# A nanobody against a putative Asgard adenylate kinase

Target, a putative adenylate kinase from the Asgard group: MQGKKLVILISGTPGTGKTTVADILKDKFSALSINLTDVAIANDFILESDAQRQTKVANLEKLIPYMENLISSHSNNIVIEGHYADVIPDSLISVFIILRTEPHILKQRLIKKQFPPQKVQENLQSEILGACTSAALDNHDRNKIYEVDTSTASLEEIIEKTLILIEERPPSNVGRINWMQKLEDNELLKYF

Starting nanobody: EVQLQESGGGLVQAGGSLRLSCAASGRTFSLLNVGWFRQAPGKEREFVAEITAFGGNTYYADSVKGRFTISRDNAKNTVYLQMNSLKPEDTAVYYCAAYYSGYDIYVYWGQGTQVTVSS

This is the structural model for those sequences.
């Protein structure tokens, strides 16, 4: 029996390294690489935008069937990256990788990327509370979900760990990265 | 899975008031920015108001400023839209929508509730 295709989701707060990891996994698995927001924009699945908040509106009634068809019709491996990748139905995916980054390191990356201060704070709060992991647990089988810490490890180490998770499927480590537990109370107050 | 359900719509005379509610399921409500949109017949869906997950900051479309107030009750997993001084132009289906703070894209939607303002 031929091996089945892999459908790999990658999510994480902006600044955790999603695109970099997705690009390398694309090459390693000879996969079609998809950025979920780019697909939504290219197919006019973005409705109105709120200029005050710079917030987009995704038409999930069109986006999800489009992704179902794309995944079902593609014969080779697929890597889908996006911070809201949890909206992809669980029945269509093989494994879901959540990238996590320590808040003080994430802050420096977001400032370097020139995010507005309000957006920096919102992203840090989301990472501290584990929003991407919570969203994944709400929508996906916990045994498909793995967290990878991208804070200080080299890119080579991050990819090696990620490949082991994808290929060997050890018992899931979801929930092991808990920034609330690691931060002192006075440091938590800075972010909230 | 996050599911949103609106209630409180109905028929009201111009100058009157209504309060819409948006009840959210799931354990992640405190992480969600929640907004209201509306769509009148033959028109595009438009932004009405948003309340943020952190800090409770509020934002309003110009057409409703001073008349509508958005608020949230995290203990009840509910967002409210208090609509005062209603005008016939406010007649629309009102939708609750949400997204995780920091994601900047509304991905969760309710089914909508009709508001009709008679002159």

The site includes target strand residues T55 to A58, loops carrying R53, H83 and Y84, and a helical face from E122 to N139. Numbering is sequential along each chain, not an antibody scheme. All structures and binding outcomes here are computed, and none comes from an experiment. Each round changes the nanobody and is compared with the parent sequence, the best design so far.

## CDR1 and the middle of CDR3

Round 1 makes T28Q in CDR1, where threonine only grazes target S134 and D138. Predicted binding is essentially unchanged, and the parent sequence stays. Glutamine rests against S134 and binder Y100 gains a hydrogen bond to D138, apparently to little effect.

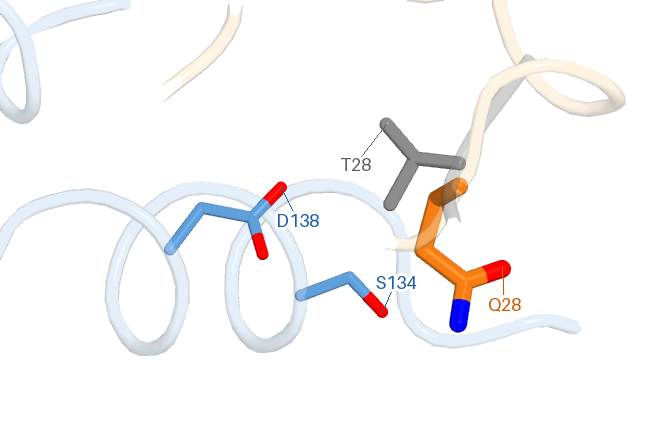
T28Q beside target S134 and D138, with the old side chain gray, the new one orange and target residues blue. Throughout, dashed lines are the polar contacts of just the one model drawn; the text follows the consensus of the predictions, so the two can differ.

Round 2 tries S101L in CDR3, where serine hydrogen-bonds through its backbone to target S126. Predicted affinity rises, and this becomes the parent sequence. Leucine keeps that bond and lies against E122, Q125 and S126, probably covering helix surface that serine is too small to reach.

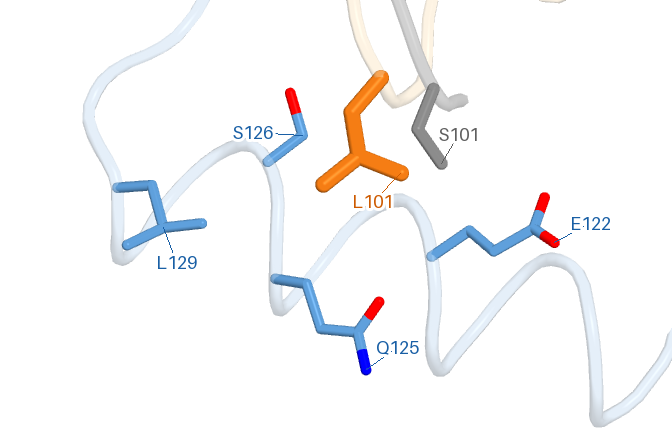
S101L with target E122, Q125, S126 and L129.

Round 3 combines G102E + Y103R. The glycine brushes target H83, E122, N123 and S126, while the tyrosine contacts H83 and Y84 and hydrogen-bonds to D86 and the H83 backbone. Predicted binding is greatly reduced, and both changes are dropped. The model cannot place the nanobody reliably. Crowding at 102 or loss of the ring at 103 could be responsible.

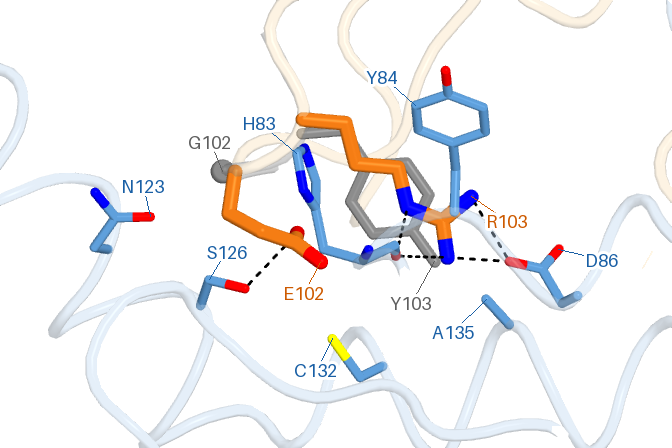
G102E + Y103R among target H83, Y84, D86, N123 and S126.

## The target strand and the patch around H83

Round 4 makes Y106R + V107T in CDR3. Y106 lies on target T55 and V57 and pairs its backbone with K56 and A58; V107 touches L60, Y84 and V87. The pair is predicted to bind worse and is set aside. Arginine preserves the backbone pairing and forms a salt bridge with D50, but sits near the positive R53, while threonine loses L60. Charge repulsion or reduced nonpolar contact may outweigh the bridge.

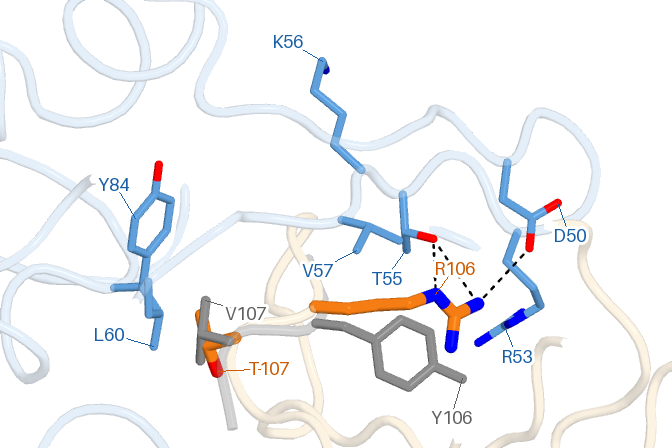
Y106R + V107T with target D50, R53, T55, V57 and L60.

Round 5 tests Y103F, removing the hydroxyl from the ring that sits against target H83 and Y84 and hydrogen-bonds to D86. Predicted binding is improved, giving a new parent sequence. Phenylalanine gives up the D86 bond but adds A131, C132 and A135, and its backbone bonds to H83. A purely nonpolar ring seems to settle better against these small, hydrophobic side chains.

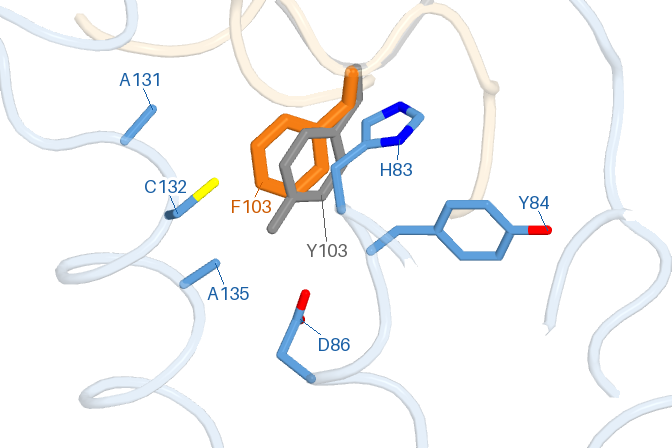
Y103F with target H83, Y84, D86, A131, C132 and A135.

Round 6 brings Y59F + Y100K + F103W. Y59, in CDR2, touches target Q52 and R53 and hydrogen-bonds to Q118; Y100 covers A131 and A135; F103 occupies the patch beside H83. Predicted affinity falls steeply, so the parent sequence stands. F59 retains only R53, and both K100 and W103 lose A131. Thinner coverage of the helix is a plausible cause, though no single change can be blamed.

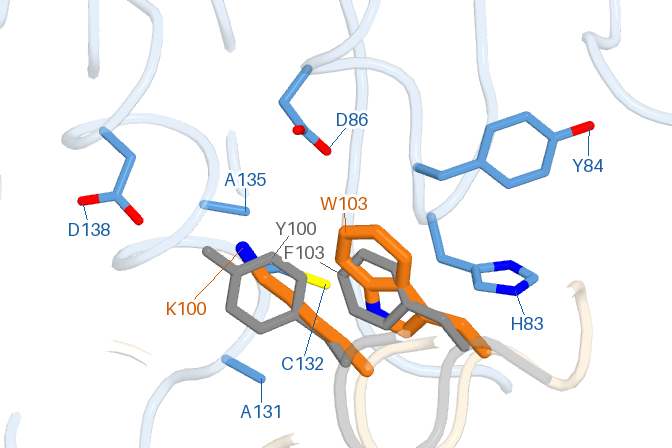
Y100K + F103W near target H83, Y84, A131 and A135.

## CDR3 along the helical face

Round 7 pairs L101M + D104G. Leucine contacts target E122, Q125 and S126. Aspartate bonds to K56 backbone to backbone and forms a salt bridge with K119, but lies near the negative E122. The design is predicted to bind better and becomes the parent sequence. Methionine trades E122 for the hydrophobic L129, and glycine keeps the K56 bond while shedding both charge interactions. Either the new nonpolar contact or relief of repulsion could explain the gain.

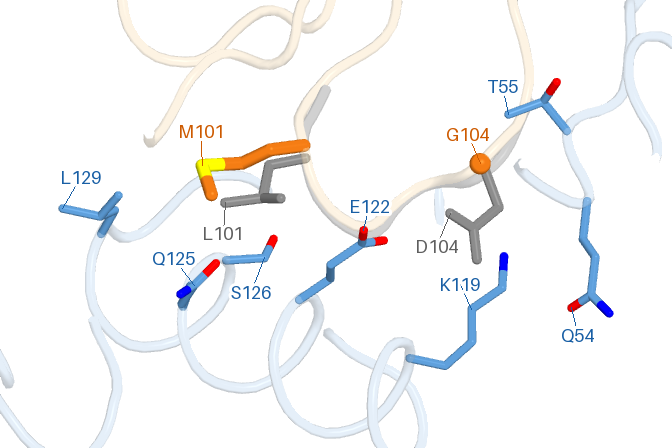
L101M + D104G with target K119, E122, Q125, S126 and L129.

Round 8 makes Y100A, replacing a ring that spans target A131, S134 and A135. Predicted binding is sharply reduced, and tyrosine stays. Alanine makes only a glancing contact with H83, and binder F103 loses A131 and C132. This suggests that Y100 both covers the helix and helps seat F103.

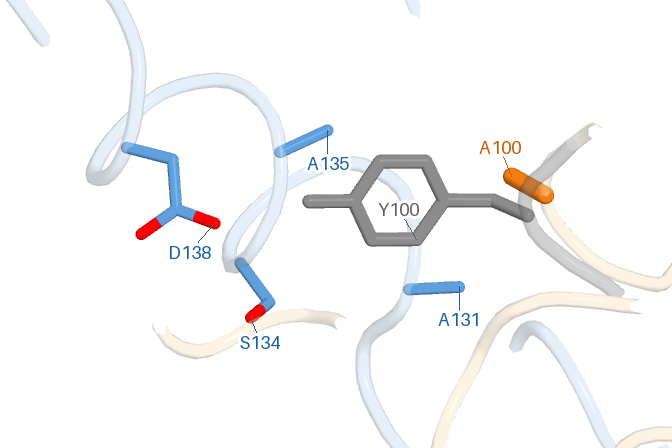
Y100A beside target A131, S134, A135 and D138.

Round 9 combines Y59F + G102E + G104E. Y59 rests on target Q52 and R53, G102 sits lightly against H83, E122, N123 and S126, and G104 bonds to the K56 backbone. Predicted affinity falls a long way, and nothing is kept. No dependable binding arrangement emerges. Glutamates near target E122 may bring repulsion as well as bulk, but G102E, shared with round 3, is never tested alone.

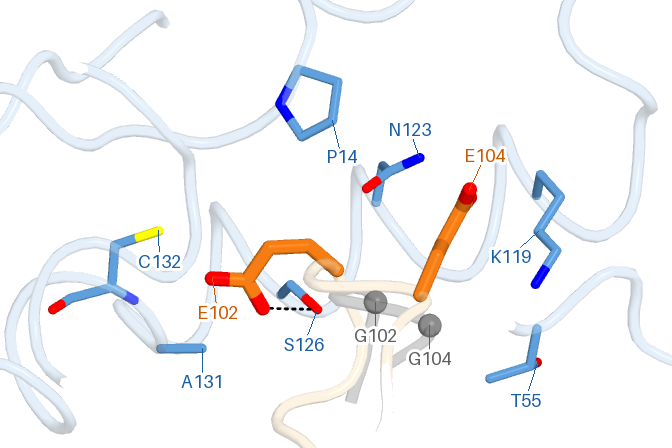
G102E + G104E near target T55, K119, N123 and S126.

Round 10 tries Y100D at the ring lying over target A131, S134 and A135. The variant is predicted to bind far worse and is discarded. Its placement on the target is uncertain. Like alanine, aspartate probably cannot cover this surface, and its charge may be unwelcome near target D138.

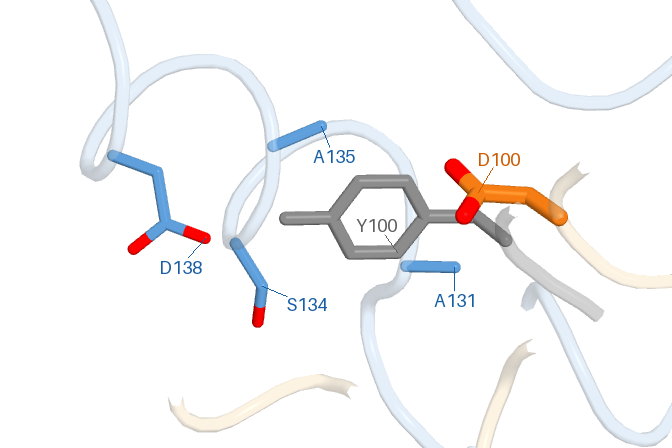
Y100D beside target A131, S134, A135 and D138.

## The R53 loop and the D86 to D138 surface

Round 11 makes T52I + Y59N + Y108E. Binder T52, in CDR2, grazes target R53; Y59 lies against Q52 and R53; Y108, in CDR3, hydrogen-bonds to D86 and N139. Predicted binding is heavily reduced, leaving the parent sequence in place. The modelled complex is too uncertain to show contacts. Losing the ring at 59 and putting an acid near D86 are both possible causes.

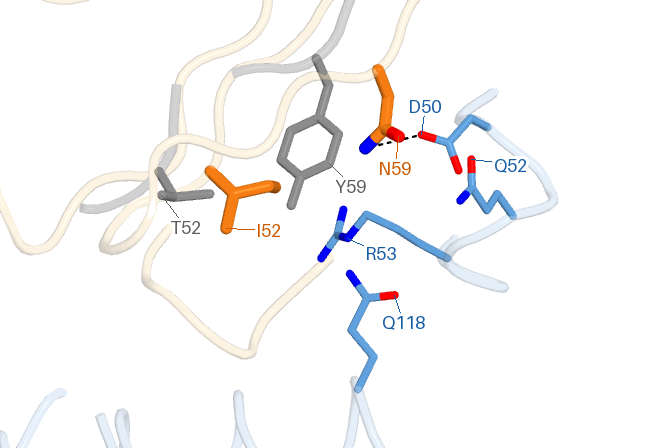
T52I + Y59N with target D50, Q52, R53 and Q118.

Round 12 tests Y100R + F103S. Between them, these rings cover target H83, Y84, A131, C132, S134 and A135. Predicted affinity falls markedly, and the changes are not retained. Arginine touches A135 and forms a salt bridge with D86, while serine holds only H83. The new charge pair apparently cannot replace the lost aromatic surface.

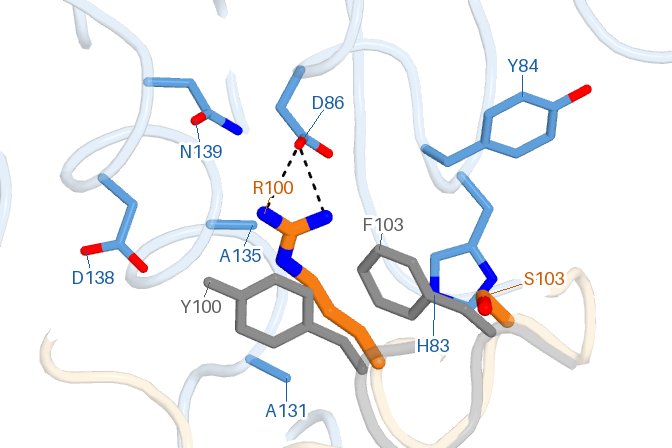
Y100R + F103S with target H83, Y84, D86, A131 and A135.

Round 13 joins G26N + F103H. G26, in CDR1, skims target D138, and F103 contacts H83, Y84, A131, C132 and A135. In predicted binding, the pair scores below the parent sequence, which is kept. Asparagine hydrogen-bonds to D138, and histidine retains H83 and C132 but loses the rest. The smaller, more polar ring likely suits this patch less well, although its effect is not isolated.

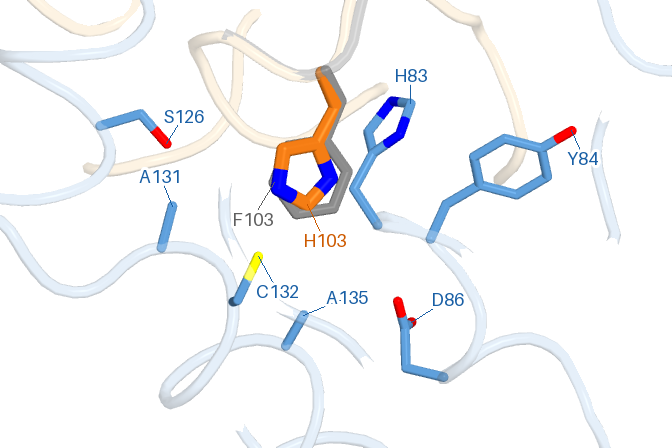
F103H with target H83, Y84, A131, C132 and A135.

Round 14 makes Y99V in CDR3, where tyrosine hydrogen-bonds to target R53 and leans on T55. Predicted binding is strongly reduced, so Y99 remains. Valine makes no lasting contact with the target, and binder Y59 loses Q52. The position seems to need tyrosine's reach, and perhaps its hydroxyl.

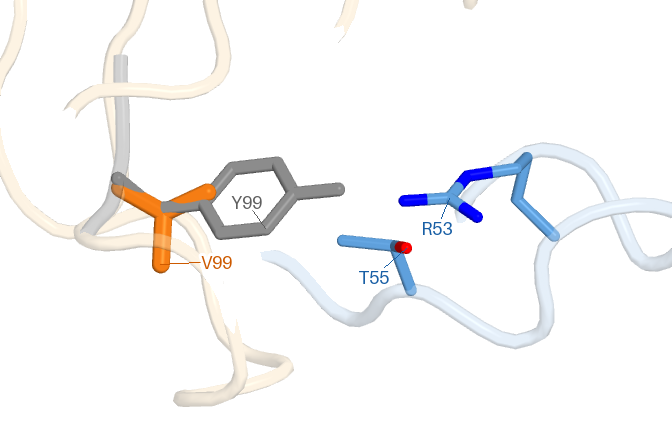
Y99V beside target R53 and T55.

Round 15 combines F54I + V107T + Y108F. F54, in CDR2, touches target F192; V107 contacts L60 and V87; Y108 hydrogen-bonds to D86 and N139. Predicted affinity rises, and all three changes are carried forward. Isoleucine reaches Q125 and L129 as well as F192, threonine keeps valine's partners, and F108 has no persistent target contact. The wider contact at 54 may account for the gain, but the changes are not separated, and the contacts do not explain any benefit at 107 or 108.

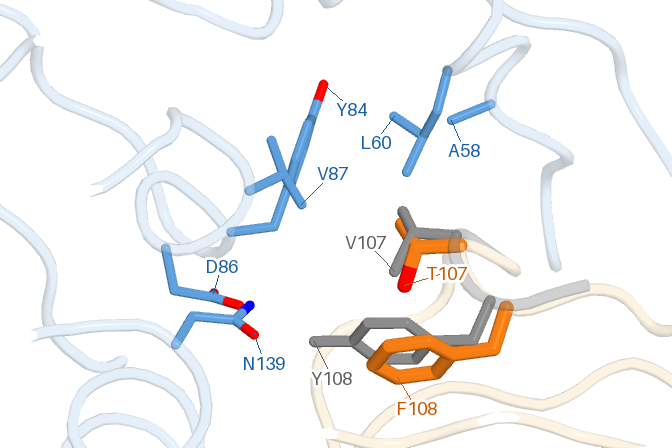
V107T + Y108F with target L60, Y84, D86, V87 and N139.

## The whole interface

The best design comes from round 15 and differs from the start by F54I + S101M + Y103F + D104G + V107T + Y108F. It is predicted to bind far better than the starting nanobody, with a confidently modelled interface.

Final nanobody: EVQLQESGGGLVQAGGSLRLSCAASGRTFSLLNVGWFRQAPGKEREFVAEITAIGGNTYYADSVKGRFTISRDNAKNTVYLQMNSLKPEDTAVYYCAAYYMGFGIYTFWGQGTQVTVSS

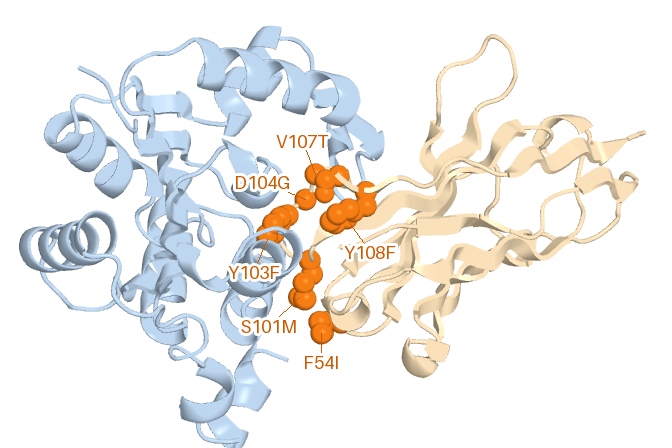
The final complex, with the target pale blue, the binder pale orange and side chains that differ from the start as orange spheres.

The predictions favor an interface carried by CDR3. Binder G104 and Y106 pair their backbones with target K56 and A58, while I105 and framework residues F37 and W109 add nonpolar contacts along that strand. Y99 reaches target R53 and T55, and binder E50 and Y59 also hold R53. Position 100 favors a large ring over the helix at A135, and position 103 favors phenylalanine between H83, Y84, A131 and C132.

At 101, the predictions favor a long nonpolar side chain against target Q125 and S126, with methionine also reaching L129. I54 covers neighbouring surface, though it, M101, G104, T107 and F108 are supported only in combination.

The clearest changes to avoid are shrinking Y99 and putting a small or charged residue at 100. Combined changes also argue, less firmly, against glutamate at 102, polar replacements for F103 and arginine at 106. At this site, added salt bridges and hydrogen bonds do not make up for lost nonpolar contact in the predictions.